# Fitting an antibody to probable N-acetyltransferase 14

This site on probable N-acetyltransferase 14 poses a problem of mixed chemistry. Arginines and lysines lie near acidic residues and exposed hydrophobic side chains, and a binder must accommodate all three while displacing the water around them. All structures and effects on binding here are computed rather than measured, so they may be mistaken.

Target sequence: MPLREIDYGTKDYQQMLDLRYQVLRKPLGLEFTSEELDRGKKDILLGCFDDDELQGCCMLTDKGNGVAKLRQMAVRNGLQGTGIGRMLMIFAETVARDKGFKKLIMHARKSAVGFYEKLGYKIEGDEFLELTIPHYVMEKDL

Starting antibody Fv: VH: QVQLVQSGAEVKKPGASVKVSCKASGYNFLDYYLHWVRQAPGQGLEWMGYIYPEDGIIKYNEKFKGKATMTSDTSASTAYMELSSLRSDDTAVYYCARLPRSPRGKDSYWGQGTTVTVSS VL: DIVMTQSPSTLSASVGDRVTITCKASQSVDKWLAWYQQKPGKAPKLLISDATKLQSGVPSRFSGSGSGTEFTLTISSLQPDDFATYFCQQIGSHPFTFGQGTKLEIK

This is the structural model for those sequences.
């Protein structure tokens, strides 16, 4: 499956918005705002494709001081557990290193902690709620 | 130091609208949920909803859907709440607040409150 | 909506007394409960997060306990500064409901 950066405002970007909506927003009754989408112009957008169809995505946001935050990890329903998330994470780390970042962080759902631990991420701090779902901050030095 | 500074008190007639502002300083506005909480005279606290600027998330208490509209201007680190079609039972102090983001998120910060009085 | 019911609604006590305030949830909120103190004309002040975690700068005479559906705020020896209204709030499920409050008055 080709892994590539997604350019803002393209057809690939529209697929990313649709996937993020279906996987992350619709289940919680949430929508995107125009302000949030406009801020996405500054983020690094990453996708995993099969014959030009987006199968999974994530994004990297610069938090300063050499830290990137991984956000909006989404894999198409029915494709979870097929290795797409792992491929995206490896690609995200490669892209982050190439852009000079020294650390990746994320807010990991409690149910996903094992996945990130297998990729070398460690828990930082205590469990918290985000969108009423248990999470941990997880991080890895690049 | 974290501060939340709200706009001043408002006196309105029934049917009018009011827009309350909440300017944040001392932290990155994008990184934290900002909540709205109201308190009618002599009454308890009532959660109205929140905004999470980084992900563009807005969640309303269903009771206030259609009554309240929450927006933000991230370049100004300012949140807004507009109340429409005001009635006398909308008379309250309206707070913006950074509540504990997580159970381990130990701090809260509250604006000074904005008194909205609706009288005919 | 999860209903948070505080008891008592009003409590009269003297300086030096030990007091307890109970908050009951209509459904489990796990540990996701906060306690606030509010004085007249002021915004609420967070005392306790995660049911039991005392906030920085809050005197150690305050403590919280409980999980699931029943929670208690305890003040081990009342001081003059403690006469206020106390609220619990659950943050386990939307909407994030508050208890109706407990007014702690000087006897």
């Amino acid at each position: 499956m080709p892994l590539r950066e997604i350019d803002y405002g393209t057809k690939d970007y529209q697929q990313m918005l649709d996937l993020r909506y279906q996987v992350l927003r619709k289940p919680l009754g949430l929508e995107f705002t125009s302000e949030e989408l406009d801020r996405g112009k500054k983020d690094i957008l990453l996708g995993c494709f099969d014959d030009d169809e987006l199968q999974g995505c994530c994004m990297l946001t610069d938090k300063g001081n050499g830290v990137a935050k991984l956000r909006q990890m989404a894999v198409r329903n029915g494709l979870q557990g097929t290795g797409i998330g792992r491929m995206l994470m490896i690609f995200a780390e490669t892209v982050a290193r190439d852009k000079g970042f020294k650390k990746l962080i994320m807010h990991a759902r409690k149910s996903a902690v094992g996945f990130y631990e297998k990729l070398g991420y460690k828990i930082e701090g205590d469990e918290f709620l985000e969108l009423t779902i248990p999470h941990y901050v997880m991080e890895k030095d690049l | 130091q974290v501060q939340l500074v709200q706009s001043g008190a408002e006196v309105k007639k029934p049917g009018a609208s009011v827009k309350v502002s909440c300017k944040a300083s001392g932290y990155n506005f994008l990184d934290y949920y900002l909540h709205w909480v109201r308190q009618a005279p002599g009454q308890g606290l009532e959660w109205m909803g929140y905004i999470y600027p980084e992900d563009g998330i807005i969640k309303y208490n269903e009771k206030f859907k259609g009554k309240a509209t929450m927006t933000s201007d991230t370049s100004a680190s300012t949140a807004y709440m507009e109340l429409s079609s005001l009635r006398s039972d909308d008379t309250a102090v309206y707070y913006c607040a950074r509540l504990p983001r997580s159970p381990r998120g130990k701090d809260s910060y509250w604006g000074q409150g904005t008194t909205v009085t609706v009288s005919s | 909506d999860i209903v948070m019911t505080q008891s008592p609604s009003t409590l009269s006590a003297s300086v030096g007394d030990r007091v307890t305030i109970t908050c009951k949830a209509s459904q489990s909120v796990d540990k996701w409960l906060a306690w606030y103190q509010q004085k007249p004309g002021k915004a609420p002040k967070l005392l306790i997060s995660d049911a039991t975690k005392l906030q920085s700068g809050v005197p150690s005479r305050f403590s919280g306990s409980g999980s699931g559906t029943e929670f208690t705020l305890t003040i081990s020896s009342l001081q003059p500064d403690d006469f206020a209204t106390y609220f619990c709030q659950q943050i386990g499920s939307h909407p994030f409901t508050f208890g109706q409050g407990t007014k702690l008055e000087i006897k």

Binder residues are marked HC (heavy chain) or LC (light chain), and unmarked residues belong to the target. Numbering runs sequentially along each chain. Each variant is compared with the parent, the best design up to that point.

## 1. What happens with HC Y52L/LC I91E?

HC Y52 in CDR-H2 grazes K69 and E130, while LC I91 in CDR-L3 brushes L129. The pair of swaps is computed to be favorable, and the variant becomes the parent. HC L52 has no stable contact, LC E91 still brushes L129, and HC D55 loses a hydrogen bond to Q72. These contacts do not explain the gain.

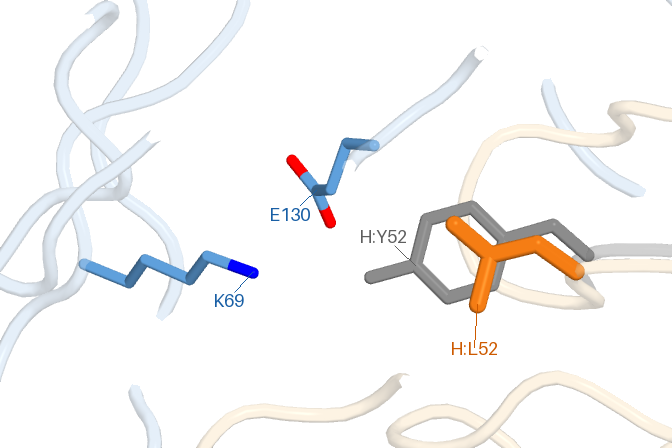
HC Y52L near K69 and E130, with the old side chain gray, the new one orange and target residues blue. Each close-up shows one of several predicted models, with close polar atoms joined by dashes; the text follows the consensus of the predictions, so the two can differ.

## 2. How does HC D55Y/LC S93M fare?

HC D55 in CDR-H2 forms a salt bridge with R71 and a backbone hydrogen bond to R25. LC S93 in CDR-L3 just reaches T132. The variant is predicted to bind far worse and is dropped. It cannot be placed reliably on the target. Trading a small acid for a bulky ring beside arginines may be responsible, though neither swap is tested alone.

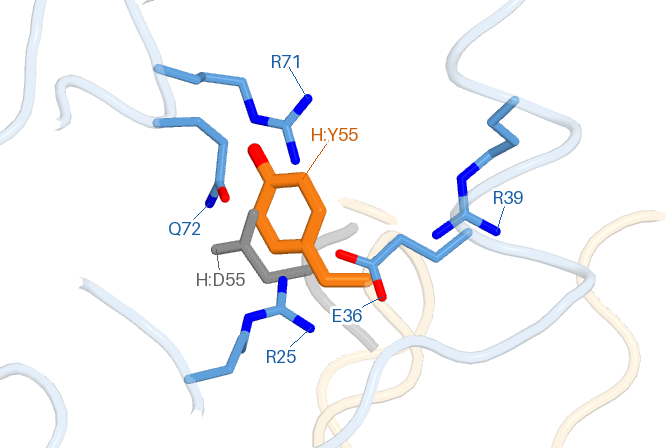
HC D55Y laid onto the parent's pose, near R25, R71 and Q72.

## 3. What does HC E54W/D55S do?

HC E54, also in CDR-H2, forms salt bridges with K63, K69 and R71 and rests against R71, while its backbone hydrogen-bonds to R39 and R71. HC D55 engages R25 and R71. Replacing both is computed to be highly unfavorable, so the parent stays. No dependable pose emerges, plausibly because the basic cluster loses two neighboring counter-charges.

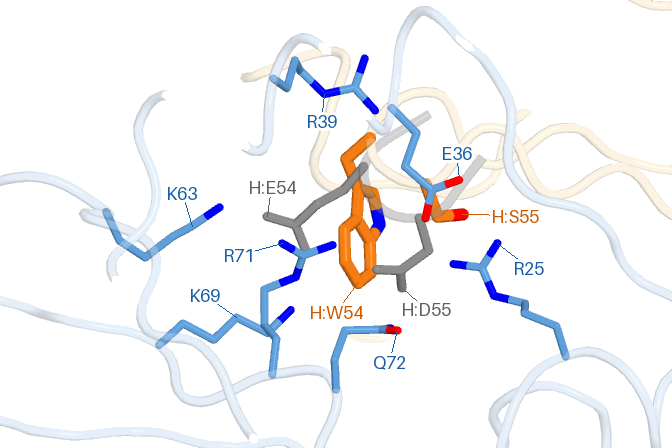
HC E54W/D55S laid onto the parent's pose, near R25, K63, K69 and R71.

## 4. What comes of HC E54T/K106I?

HC E54 pairs with the basic cluster, and HC K106 in CDR-H3 forms a salt bridge with D126. This variant is far inferior by the score and is set aside. Its placement is uncertain. Short, neutral threonine probably cannot stand in for glutamate, although losing the lysine could also contribute.

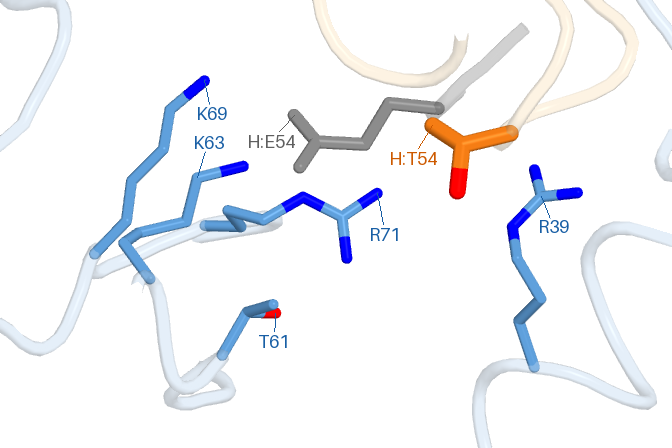
HC E54T overlaid on the parent's pose, beside K63, K69 and R71.

## 5. How does HC E54W/LC K31N compare?

HC E54 bridges K63, K69 and R71, whereas LC K31 in CDR-L1 has no lasting target contact. The swaps are predicted to diminish binding greatly and are not kept. Again there is no trustworthy pose. HC D55 is intact this time, which suggests it cannot compensate for the missing glutamate.

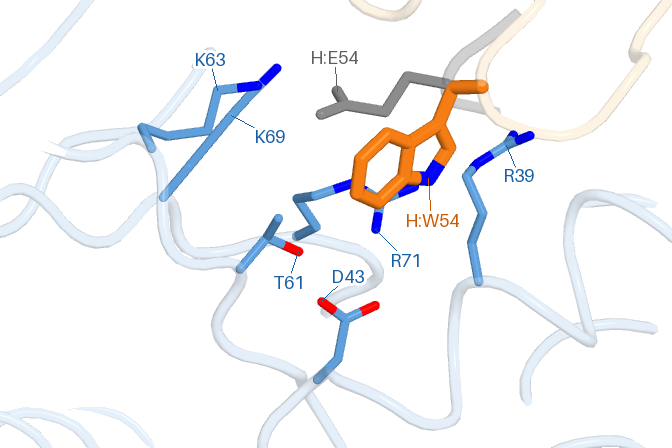
HC E54W overlaid on the parent's pose, among R39, K63, K69 and R71.

## 6. What follows from HC L99T/LC E91V?

HC L99 in CDR-H3 makes no consistent contact, and LC E91 only skims L129. Predicted to bind better, this variant becomes the parent.

Neither new side chain adds a contact, but CDR-H3 changes partners. HC R101 gains a salt bridge with E130 while approaching the like-charged K69, and HC S102 settles against F128. HC P103 leaves H107, and HC K106 loses its bridge to D126. The benefit may come indirectly from the loop's shape, with neither swap separable from the other.

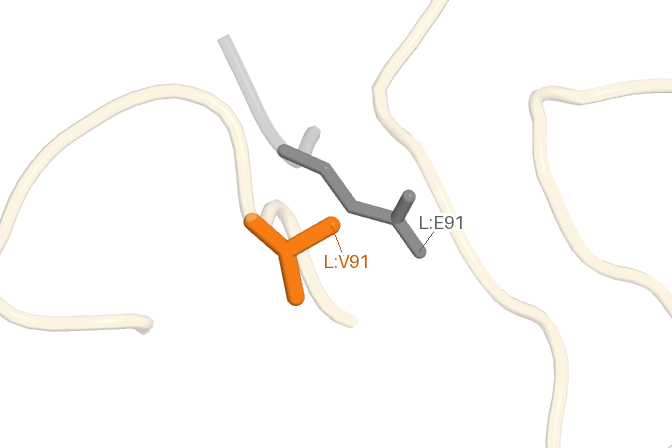
LC E91V, with no target residue close enough to draw.

## 7. What is the effect of HC Y50W/LC G92L?

HC Y50 in CDR-H2 lies against L131, and LC G92 in CDR-L3 lightly contacts L129 and T132. The combination is computed to be unfavorable, leaving the parent in place.

HC W50 reaches both L30 and L131, LC L92 adds nothing, and the backbone of HC G56 bonds to T33. However, packing is lost between HC L30 and R39, HC I57 and target L30, and HC R104 and V137. The added bulk may win local contact at the expense of the wider fit.

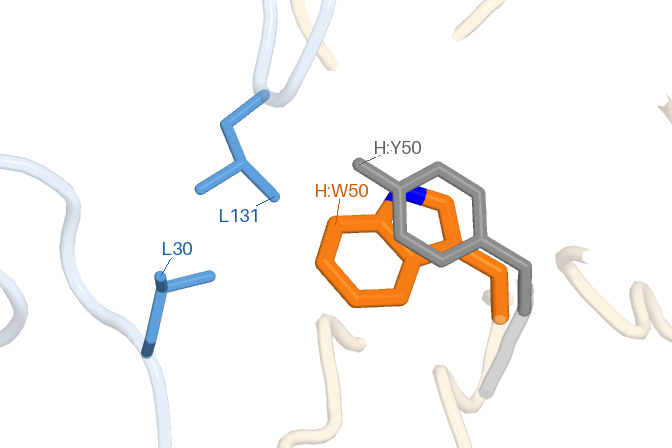
HC Y50W beside the target's L30 and L131.

## 8. What happens with HC E54R/LC G92P?

HC E54 holds its salt bridges to the basic cluster, while LC G92 grazes L129 and T132. Binding is predicted to be much worse, and the variant is discarded. No convincing pose is found. Arginine would be expected to repel K63, K69 and R71, and proline may separately strain CDR-L3.

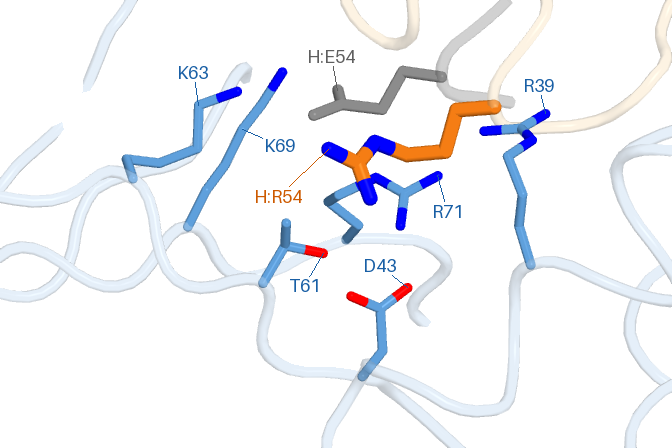
HC E54R laid onto the parent's pose, near K63, K69 and R71.

## 9. What does HC G56L do?

HC G56 in CDR-H2 shares a backbone-to-backbone hydrogen bond with T33. Leucine is inferior by the score, so glycine stays. HC L56 keeps that bond and presses against E36 and R39, and HC Y60 meets E31. Meanwhile HC D55 nears the like-charged E130, and HC R104 leaves V137. A side chain here may nudge the loop away from its preferred fit.

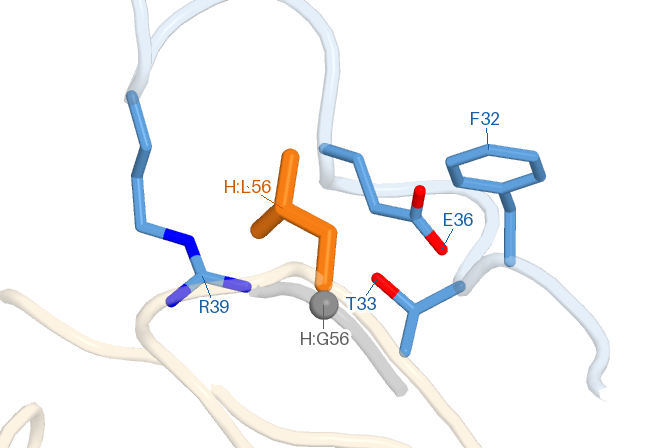
HC G56L near T33, E36 and R39.

## 10. How does HC L34M/R101I fare?

HC L34 in CDR-H1 has no regular target contact. HC R101 in CDR-H3 leans on H107 and pairs with E130, but also sits near the positive K69. The swaps are predicted to boost binding, and both are carried forward.

HC I101 rests against E130, and HC M34 remains without a steady partner. HC L52 now meets L131 and HC P103 meets D126, although HC D55 approaches E130. Relieving repulsion from K69 may outweigh the lost salt bridge, but the methionine could contribute too.

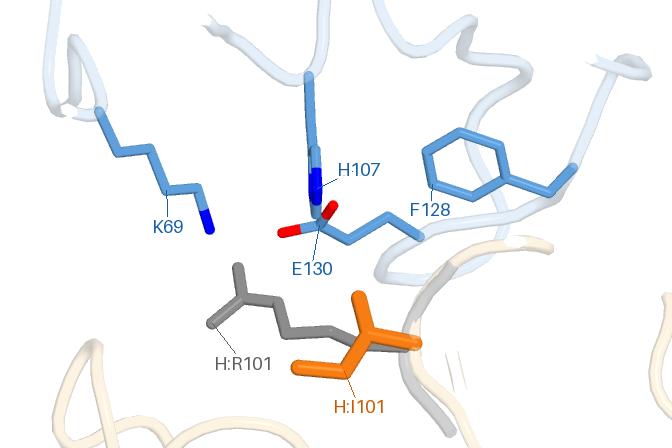
HC R101I among K69, H107, F128 and E130.

## 11. What comes of HC E54D?

HC E54 still bridges K63, K69 and R71 and lies along R71. Aspartate is predicted to bind worse and is not adopted.

HC D54 bridges R39, K63 and R71 but loses K69 and the packing on R71. HC I58, HC K59 and HC Y60 gain contacts around target L30 and E31, while HC L30 leaves R39 and LC W32 leaves E127. The setback is milder than in variants that remove this acid, suggesting that charge matters most and glutamate's extra methylene refines the fit.

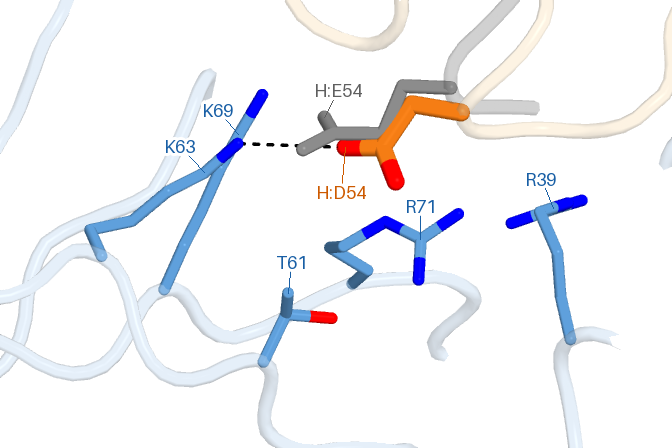
HC E54D among R39, K63, K69 and R71.

## 12. How does LC W32F compare?

LC W32 in CDR-L1 lies across E127, F128 and L129. The variant is about level by the score, and the parent is retained. Of those three, LC F32 keeps only L129. LC K31 gains a hydrogen bond to the E127 backbone, LC H94 meets L131, and LC D30 nears the like-charged E127. Gains and losses appear to cancel.

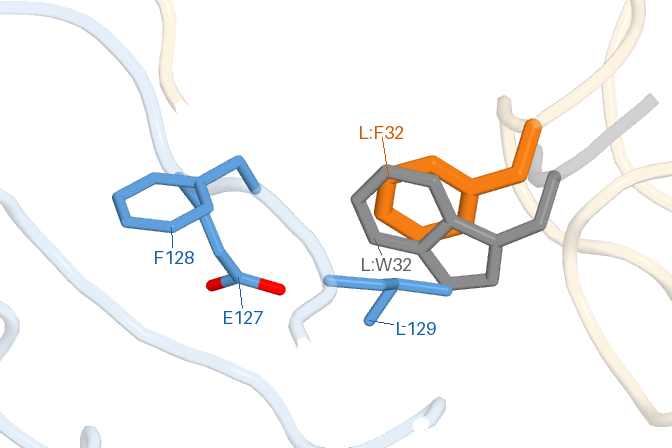
LC W32F beside E127, F128 and L129.

## 13. What follows from HC L30Y/K59V?

HC L30 in CDR-H1 rests on R39, and HC K59 in CDR-H2 brushes the target's L28 and L30. Together the swaps are computed to be unfavorable, and neither is kept.

HC Y30 still rests on R39, and HC V59 skims L131. HC Y33 loses its hydrogen bond to the L131 backbone, HC L52 leaves L131, and the HC E54 backbone releases R39. These indirect losses probably account for the decline.

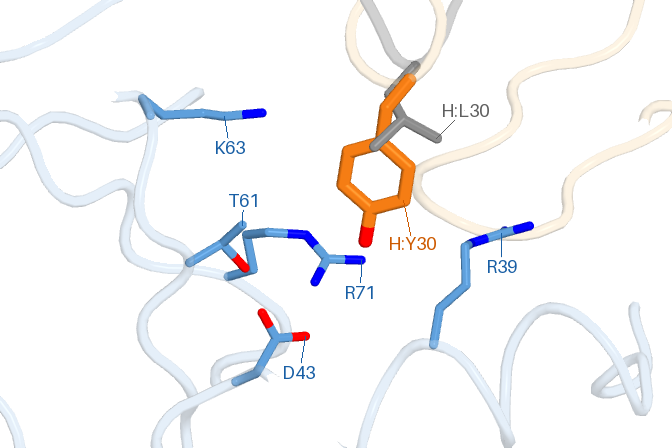
HC L30Y near R39, D43 and K63.

## 14. What is the effect of HC S108T?

HC S108 in CDR-H3 makes no persistent contact with the target. The variant is superior by the score and becomes the parent. Threonine makes no such contact either, so the interface offers no explanation. Its branched side chain might steady the base of the loop.

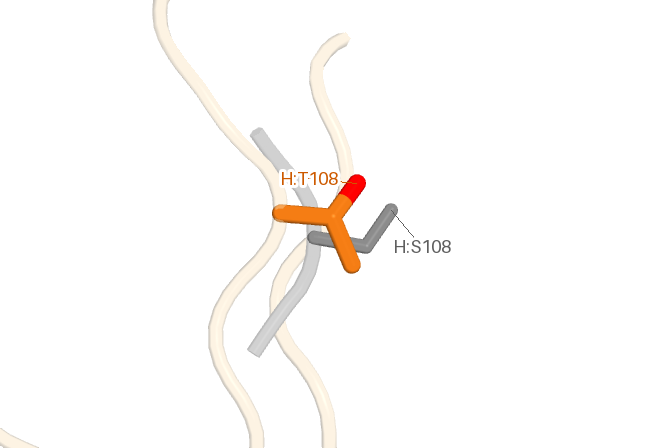
HC S108T, with no target residue near enough to show.

## 15. What happens with HC G56S/I57V?

In this parent, HC G56 only grazes T33, E36 and R39, while its neighbor HC I57 nestles against target L30 and L131. The pair is predicted to diminish binding and is dropped.

HC S56 hydrogen-bonds to the backbones of T33 and E36 and leans on E36. HC V57 touches R25 and L30 but gives up L131, and framework residue HC T74 loses its packing on E35. The new polar bonds may not repay the lost packing.

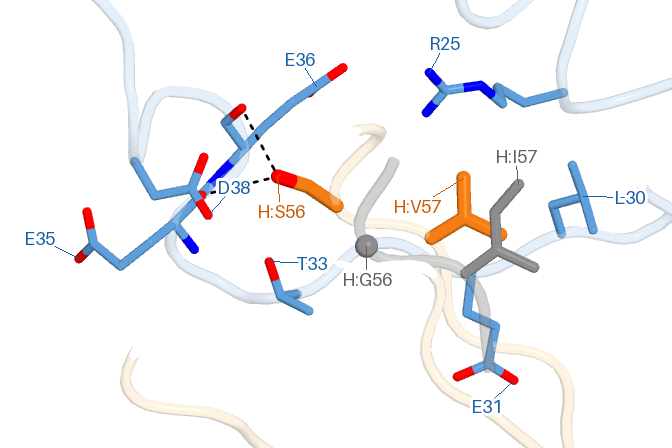
HC G56S/I57V near the target's R25, L30, T33 and E36.

## 16. What does HC G56P do?

HC G56 sits lightly against T33, E36 and R39. Proline is computed to be strongly unfavorable, and the parent stands.

HC P56 presses on E35, E36 and R39, and its backbone bonds to R25. HC D55 gains a salt bridge with R25, and HC Y33 shifts from L131 to E130. HC L52 also leaves L131, and HC L30 leaves R39. Since leucine and serine here also accompany setbacks, the loop likely depends on glycine's small size or backbone freedom, which proline restricts most.

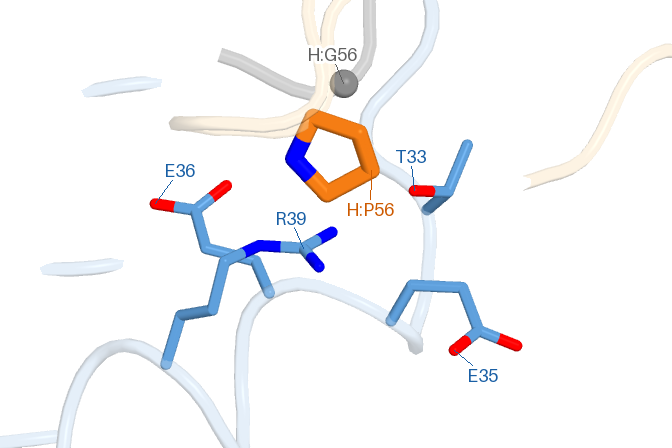
HC G56P beside T33, E35, E36 and R39.

## 17. How does HC D55S fare?

HC D55 bridges R71 and bonds through its backbone to R25, but lies near the like-charged E130. The variant is predicted to bind worse and is not kept. Serine makes only glancing contacts, and HC T74 loses its packing on E35, although HC I58 meets T33. Pairing with R71 seems to be worth more than relief from E130.

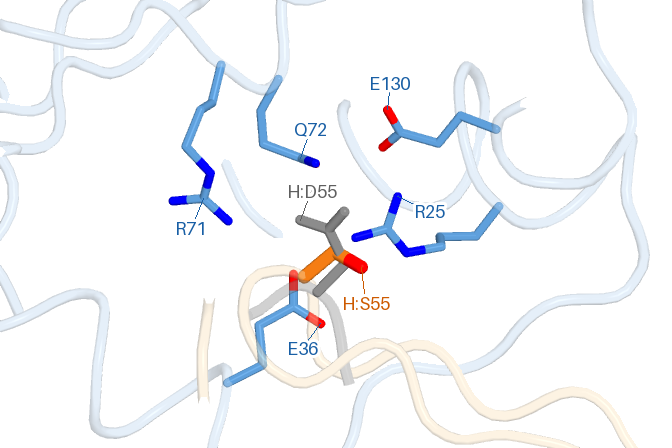
HC D55S near R25, R71 and E130.

## Which design ranks highest, and what does the target want?

Variant 14 is the overall best and is predicted to bind far better than the start. It carries HC L34M/Y52L/L99T/R101I/S108T and LC I91V.

Final sequence: VH: QVQLVQSGAEVKKPGASVKVSCKASGYNFLDYYMHWVRQAPGQGLEWMGYILPEDGIIKYNEKFKGKATMTSDTSASTAYMELSSLRSDDTAVYYCARTPISPRGKDTYWGQGTTVTVSS VL: DIVMTQSPSTLSASVGDRVTITCKASQSVDKWLAWYQQKPGKAPKLLISDATKLQSGVPSRFSGSGSGTEFTLTISSLQPDDFATYFCQQVGSHPFTFGQGTKLEIK

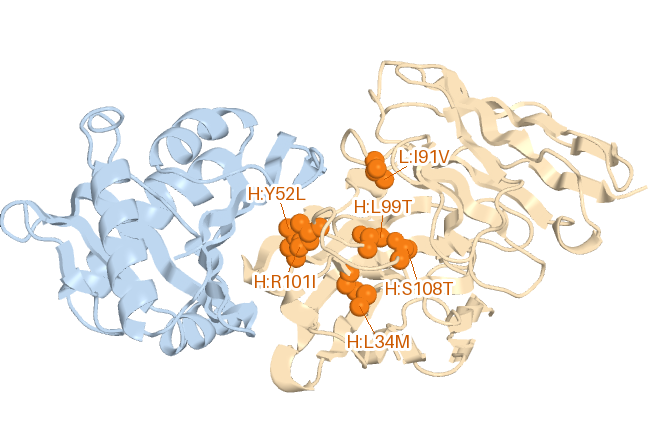
The final complex, with the target pale blue, the binder pale orange and side chains that differ from the start as orange spheres.

Above all, the predictions favor an acidic CDR-H2: glutamate at HC 54 to span K63, K69 and R71, aspartate at HC 55 to pair with R71, and glycine at HC 56. Beside these, aromatic or aliphatic side chains at HC 50, 52 and 57 cover L131. In CDR-H3, uncharged residues at HC 101 to 103 lie against H107, F128 and E130, while either tryptophan or phenylalanine serves at LC 32.

The modelled interface also pairs HC D31 with K63, HC T74 with E35, HC R104 with E139 and LC K53 with D126, though no swap tests these positions.

The predictions argue against removing either CDR-H2 acid, shortening HC E54 or replacing HC G56, especially with proline. More tentatively, they disfavor a positive charge beside K69 and extra bulk at HC 30 or 50, where a larger side chain may unsettle contacts elsewhere.